User: The target is bacterioferritin: MQGDKKVIEQLNTALLSELTAIAQYMTQSEICQGWGYKRLGDLTKARAIEEMKHAEGLIERIIFLDSIPAATIGLKPRFGANVQEQIEIDLKDEQDAVRDYNEAAKICDKAGDGGSRALFERMIGDEERHADFLEAQLHAIKELGVANYLAQQMGGK
The starting minibinder is: MSRRRRRLRRIVIAVLGEELMDDMVEVFEDVIEEDGDDGDGEILDEDMAERVVERFAEEFYDYWR

Here is the predicted structure of the unmutated complex.
């Protein structure tokens, strides 16, 4: 099916962001595991897999619209100096994704592309859920102190 | 999904995966270099970076298999 050029641009921009997020969360997971924070490491890996689901949907939609994903990979993962800083970076990234995907959904609606709009709306819901999780972690760090928070991340039952 | 679209999807994933891994390696090299002479960054060292790239490749391509 022939896709709208602006919609395809939004799908490619989102794909770049999702691929960057996969790399960022996979790296964070390995670092957390190496530091002994198994609980946070496992949760972060699960998040990377959810971003793979987003990337899958975007790739398949672009192909369905008779396009191929653009070779515009050049986004770089960002790393903080510690767990708290990394959570702050991740929260900003999730909030940026929510804002950007809401704008993409408007562009899809204007183009009459309901399938692409529905994809962005599902992704918004997932990103908002993760932003809520990250905000809760920062709140826990504030209430418990970072050392007590990290002790809770070292294992689980 | 049609056979044609499945084949195209595989090619796209292989290309994007390779390019993203190259970008990750470049970022990791920059981070390690900026950490100074000892190369013992709090987030990444060469051993961790190598493990991350290997793990990323394994999980990324395994997801798409």
């Amino acid at each position: 099916m022939q896709g709208d050029k602006k919609v395809i641009e939004q799908l490619n921009t989102a794909l770049l962001s999702e691929l960057t997020a996969i790399a960022q969360y996979m790296t964070q997971s390995e670092i957390c595991q190496g530091w002994g924070y198994k609980r946070l490491g496992d949760l972060t890996k699960a998040r990377a897999i959810e971003e793979m689901k987003h990337a899958e949907g975007l790739i398949e939609r672009i192909i369905f619209l008779d396009s191929i994903p653009a070779a515009t990979i050049g986004l770089k993962p960002r790393f903080g100096a510690n767990v708290q800083e990394q959570i702050e970076i991740d929260l900003k990234d999730e909030q940026d994704a929510v804002r950007d995907y809401n704008e993409a959904a408007k562009i899809c609606d204007k183009a009459g592309d309901g399938g692409s709009r529905a994809l962005f709306e599902r992704m918004i819901g997932d990103e908002e859920r993760h932003a809520d999780f990250l905000e809760a972690q920062l709140h826990a760090i504030k209430e418990l102190g970072v050392a007590n928070y990290l002790a809770q991340q070292m294992g689980g039952k | 999904m049609s056979r044609r679209r499945r084949r195209l999807r595989r090619i796209v994933i292989a290309v994007l995966g390779e390019e993203l891994m190259d970008d990750m390696v470049e970022v990791f090299e920059d981070v390690i270099e900026e950490d100074g002479d000892d190369g013992d960054g709090e987030i990444l060292d060469e051993d961790m970076a190598e493990r991350v790239v290997e793990r990323f490749a394994e999980e990324f391509y395994d997801y798409w298999r």

Expert: All structures and binding changes here come from computational prediction, not measurement.

User: Imagine a version with V12L, I13T and V27T. Binder V12 rests on target P69 and V27 on target P77, while I13 has no steady partner. How would its affinity compare?

Expert: Predicted affinity is far lower, with no reliable placement on the target. Leucine may crowd the interface, or the threonines may be too polar, but there are no contacts to settle it.

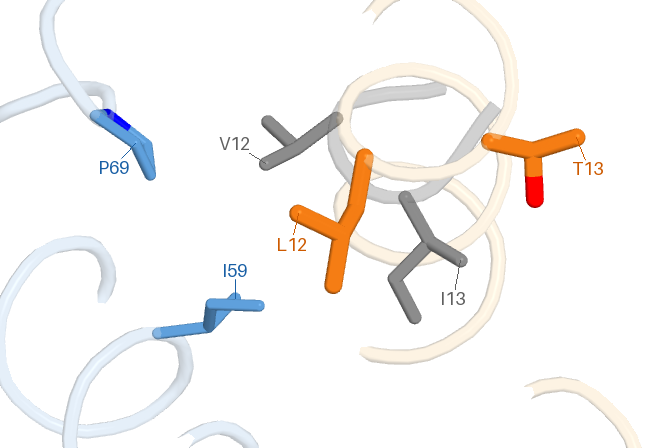
V12L and I13T, overlaid on the earlier pose near target I59 and P69, with old side chains gray, new ones orange and target residues blue. Here and below, any dashes link polar atoms that lie close in one sampled model; only those that persist from model to model count as bonds in the text.

User: Do R5I and R9N reduce binding? R5 lies against target I63 and F64, and R9 forms salt bridges with target E56 and E60.

Expert: Yes, predicted binding drops sharply, and no dependable pose remains. Short, neutral asparagine cannot replace those bridges, a plausible cause, though R5I may contribute.

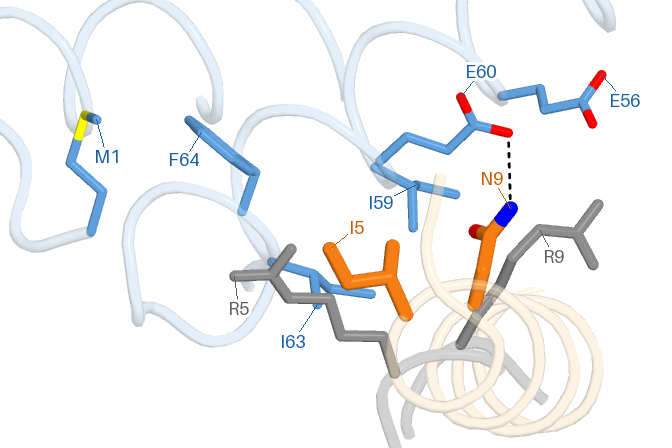
R5I and R9N near target E56, E60, I63 and F64.

User: Suppose L20A, R55Q and W64M are introduced. L20 touches target L19 and I73, R55 meets target M26 and E30, and W64 covers target A55, E56 and I59. What happens?

Expert: Binding is expected to weaken greatly, and the binder's position becomes uncertain. Shrinking the leucine and tryptophan probably removes useful hydrophobic packing.

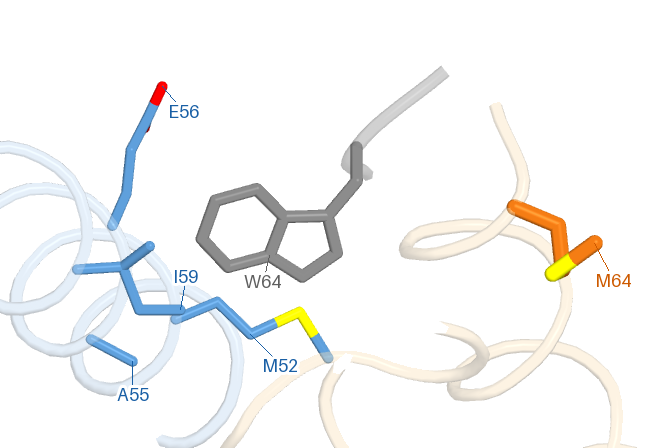
W64M, overlaid on the earlier pose near target M52, A55, E56 and I59.

User: Imagine M24Y, M48N and W64D instead. M24 sits on target A23, M48 on target E30 and I31, and W64 on target A55, E56 and I59. How does affinity compare?

Expert: It is predicted to be far lower, again without a trustworthy pose. Tyrosine may be too bulky, and aspartate would put a negative charge near target E56.

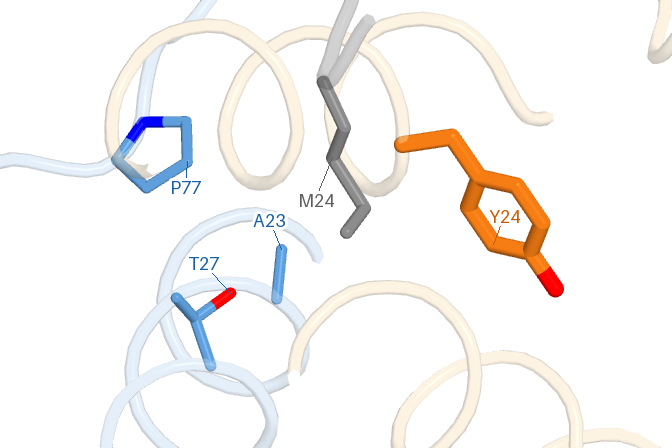
M24Y, overlaid on the earlier pose near target A23, T27 and P77.

User: Do D23Q, M48Q and R55D reduce binding? D23 touches target I73, M48 touches target E30 and I31, and R55 bridges to target E30 near target K45.

Expert: No, they increase predicted binding, and this design becomes the baseline. Binder Q23 hydrogen bonds to the backbone of target I73 and L75, and Q48 keeps contact with target E30. Glutamine's longer reach and donor amide likely suit that loop. Binder D55 removes possible repulsion from target K45 but faces the target's negative E30, so the credit remains unclear.

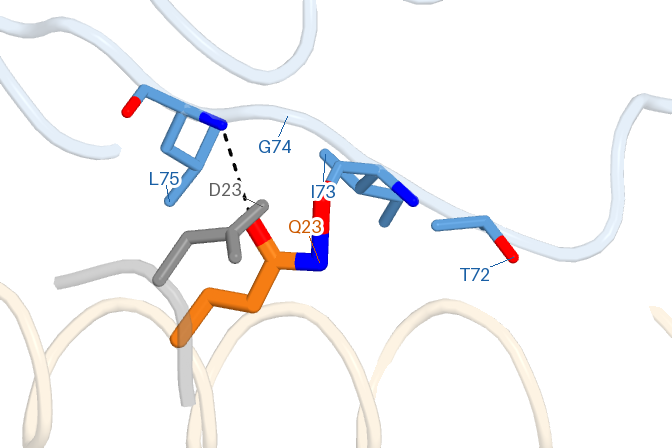
D23Q beside target T72, I73, G74 and L75.

User: Suppose Q48N and Y63D enter this baseline. Q48 touches target E30, while Y63 lies along target M52 and K53 and hydrogen bonds to target E56. What happens?

Expert: Modelled binding weakens greatly. Binder N48 loses steady contact, and D63 only grazes target E56. Both may be too short, and aspartate probably repels that glutamate.

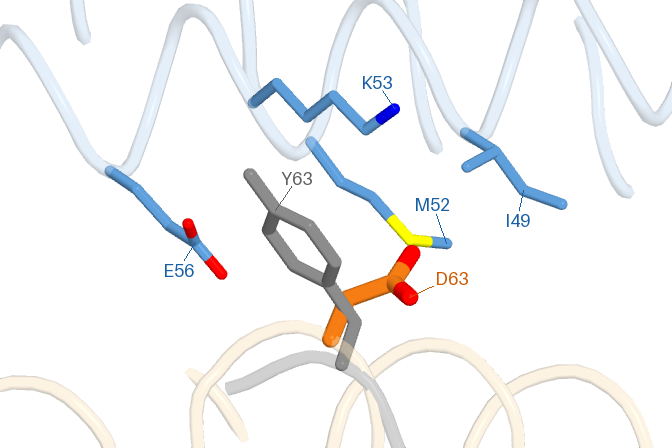
Y63D near target I49, M52, K53 and E56.

User: Imagine only I43L and W64F. In the baseline, loop residue I43 touches target I31, and W64 meets target M52 and A55, hydrogen bonding to the methionine's backbone. How does affinity compare?

Expert: Predicted affinity is higher, and both changes join the baseline. Binder L43 reaches target W35, F64 rests on target E56, and F60 gains contact with target M52. The smaller ring may let the second helix settle better, though the leucine could matter as much.

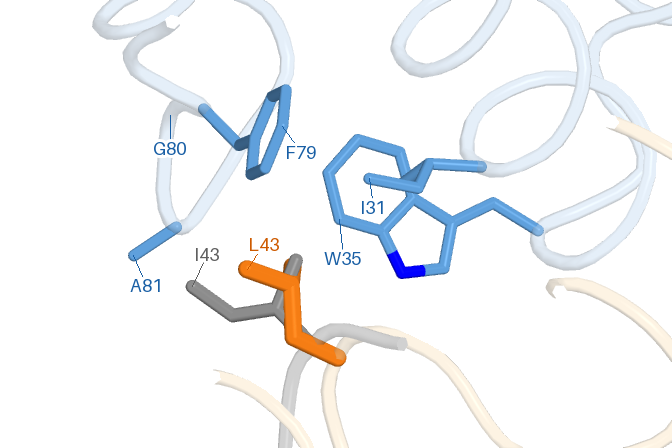
I43L near target I31, W35, F79 and A81.

User: Do R9L, V12I and E58R reduce binding? R9 pairs with target E56 and E60, V12 touches target P69, and E58 has no regular contact.

Expert: Yes, they reduce predicted binding. Binder L9 and I12 both reach target I59 and I63, while R58 stays unengaged. The added hydrophobic contact apparently cannot repay the lost salt bridges, including that from binder R4 to target D66.

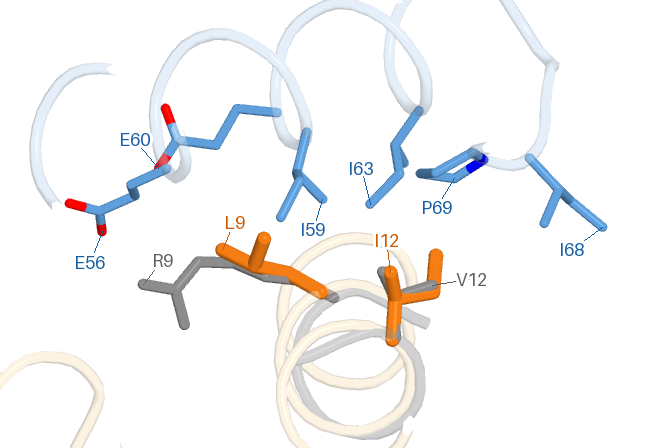
R9L and V12I near target E56, I59, E60, I63 and P69.

User: Suppose L8Y, L16W and E19V are introduced. L8 leans on target I63, L16 on target L19 and I59, and E19 on target I73. What happens?

Expert: Binding is expected to be much weaker. Binder Y8 stays on target I63, but W16 trades target L19 for L15 and P69, and binder V19 makes no steady contact. The bulky tryptophan may disturb the fit despite hydrogen bonding to the backbone of target P69.

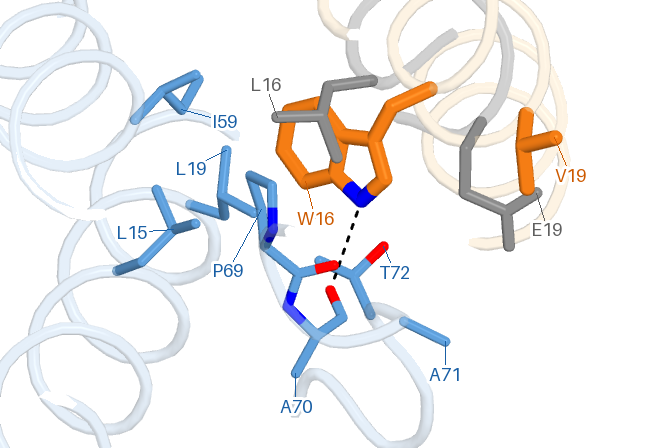
L16W and E19V near target L15, L19, I59 and P69, with the old binder overlaid on the new pose.

User: Imagine a round with V27N and E59D. V27 touches target P77 and F79, while E59 bridges to target K45 and lies against target I49. How does affinity compare?

Expert: Computed affinity is lower. Binder N27 loses target F79, and D59 keeps the salt bridge but loses target I49. This suggests that nonpolar contact matters at one or both sites.

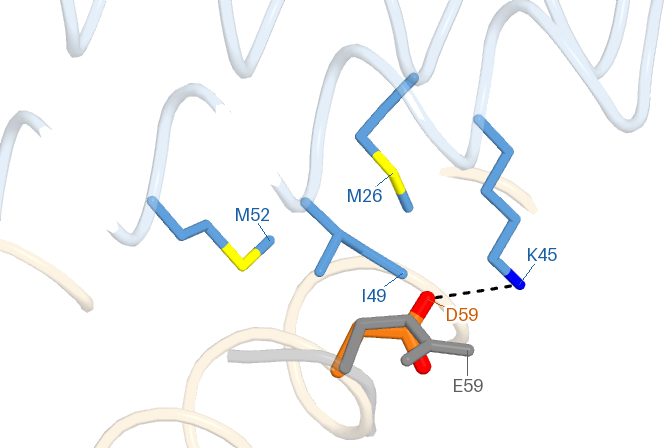
E59D near target M26, K45, I49 and M52.

User: Do R5F, L43V and E59F reduce binding? R5 bridges to target D66 and hydrogen bonds to the backbone of target F64, L43 touches target W35, and E59 pairs with target K45.

Expert: Yes, predicted binding falls steeply. Binder F5 lies on target E60, I63 and F64, V43 on target I31, and F59 on target M26, I49 and M52. The rings find surfaces to cover, but probably cannot make up for the missing charge pairs.

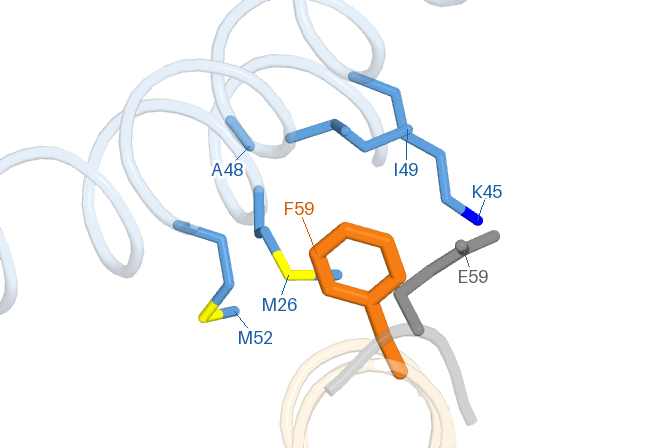
E59F near target M26, K45, I49 and M52.

User: Suppose L20Q, Q23M and Y63T are introduced. L20 nestles among target L19, I73 and L75, Q23 bonds to the target's loop backbone, and Y63 bonds to target E56. What happens?

Expert: Modelled binding weakens greatly, and the binder shifts. Its Q20 only brushes the target, while its M23 and T63 keep contact without the hydrogen bonds. A polar amide in the hydrophobic patch is one likely problem.

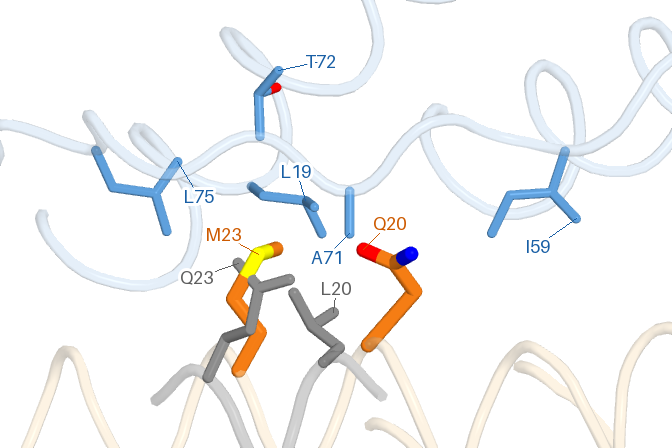
Q23M and L20Q near target L19, A71, T72 and L75, with the old binder overlaid on the new pose.

User: Imagine L8F, L20A and L44E. L8 touches target I63, L20 touches target L19, I73 and L75, and L44 touches target T27. How does affinity compare?

Expert: It is predicted to be far lower, with no convincing bound arrangement. The earlier round containing L20A ends the same way, suggesting alanine is too small here, although neither round isolates it.

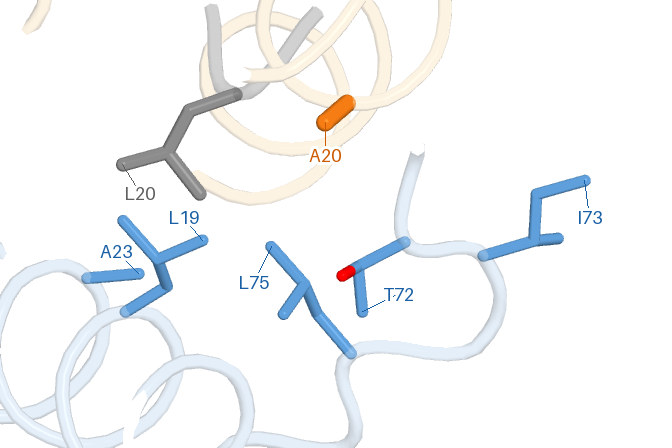
L20A near target L19, A23, I73 and L75.

User: Do R9N and D55E reduce binding? R9 bridges to target E56 and E60, and D55 sits near the like charge of target E30.

Expert: Yes, the predicted loss is large. Binder E55 gains a salt bridge to target K45, but N9 touches only target I63. Every round replacing R9 fares worse, which points to its lost bridges as the likelier cause.

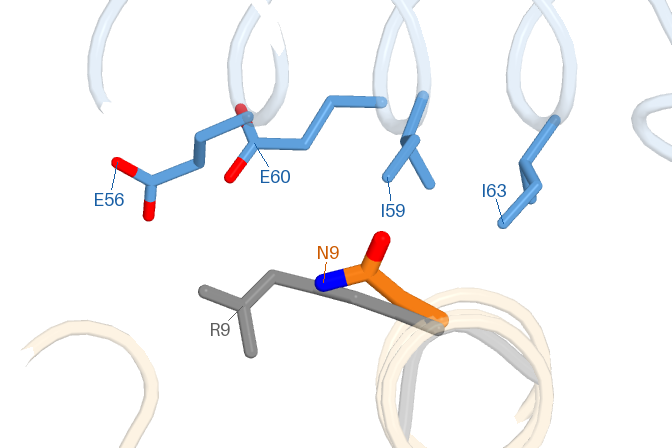
R9N near target E56, I59, E60 and I63.

User: Suppose R5V and Q23E are introduced. R5 engages target I63, F64 and D66, and Q23 hydrogen bonds to the backbone of target I73 and L75. What happens?

Expert: Binding is expected to weaken. Binder V5 retains only target I63, and E23 touches the target loop without hydrogen bonding. Glutamate matches glutamine's size but cannot donate to backbone carbonyls, so lost polar interactions at either position could explain this.

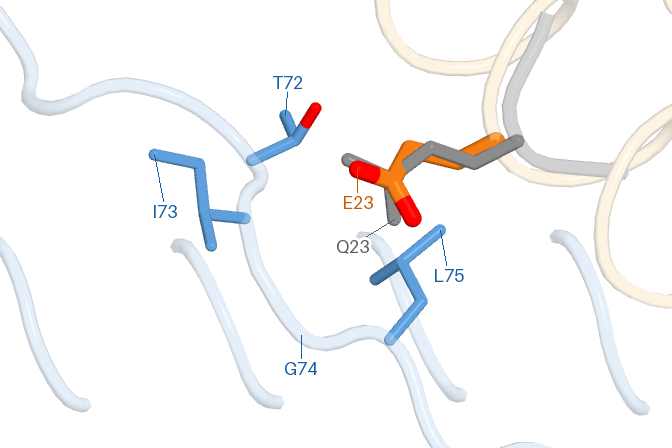
Q23E beside target T72, I73, G74 and L75.

User: Imagine V31M and Y63L. V31 just grazes target F79, while Y63 covers target M52 and K53 and hydrogen bonds to target E56. How does affinity compare?

Expert: Predicted affinity is roughly unchanged, so the baseline stays. Binder M31 rests against target F79, and L63 keeps target M52 and K53. The tyrosine's hydrogen bond may be dispensable, or the methionine may offset its loss.

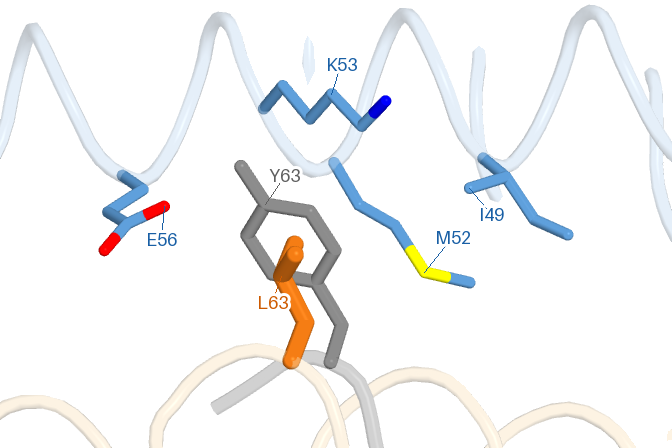
Y63L near target I49, M52, K53 and E56.

User: Do E19V, L20M and E33D reduce binding? E19 touches target I73, L20 touches target L19, I73 and L75, and E33 has no steady partner.

Expert: No, they increase predicted binding, and all enter the baseline. Binder M20 contacts target L19, I22 and L75, V19 rests on target I73, and D33 remains unengaged. Flexible methionine may fit this hydrophobic patch better, though its effect is not isolated. E19V also appears in a much weaker variant, so its own contribution is uncertain.

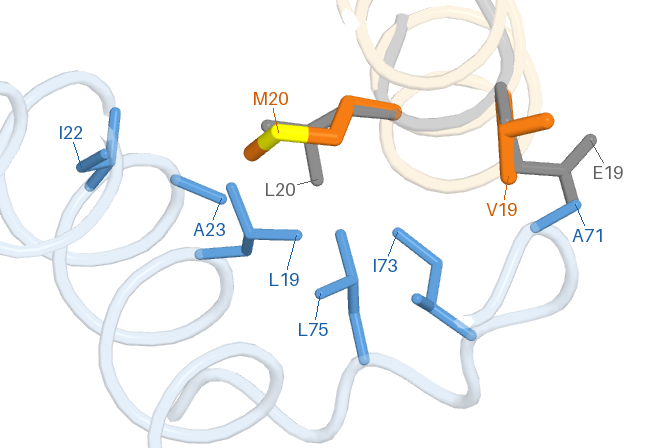
L20M and E19V near target L19, I22, I73 and L75.

User: Which design is best overall, and what does this target want?

Expert: The best design is: MSRRRRRLRRIVIAVLGEVMMDQMVEVFEDVIDEDGDDGDGELLDEDQAERVVEDFAEEFYDYFR

It carries E19V, L20M, D23Q, E33D, I43L, M48Q, R55D and W64F. Its predicted binding is far better than the starting design's, with a confidently modelled interface.

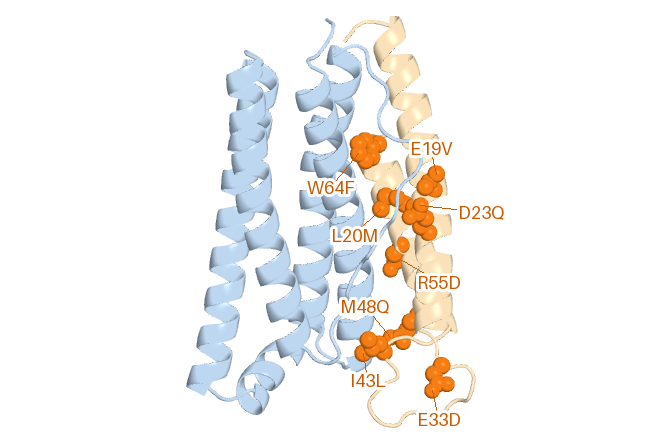
The final complex, with the target pale blue, the binder pale orange and side chains that differ from the start as orange spheres.

Because changes come in groups, the preferences at each position are inferences. The predictions favor a hydrophobic face on the binder's first helix: leucine at 16 against target L19 and I59, methionine or leucine at 20 against target L19 and L75, and valine at 27 against target P77 and F79.

Around that face, they favor specific polar partners: binder R5 for target D66, R9 for target E56 and E60, E59 for target K45, and Q23 for the backbone of target I73 and L75. Elsewhere on the binder, they favor leucine at 43, tyrosine or leucine at 63, and an aromatic ring at 64.

They disfavor trading salt bridges for hydrophobic contact, very small or polar residues at binder position 20, polar ones at 27, short polar ones at 63 or 64, and probably extra bulk at 16 or 24.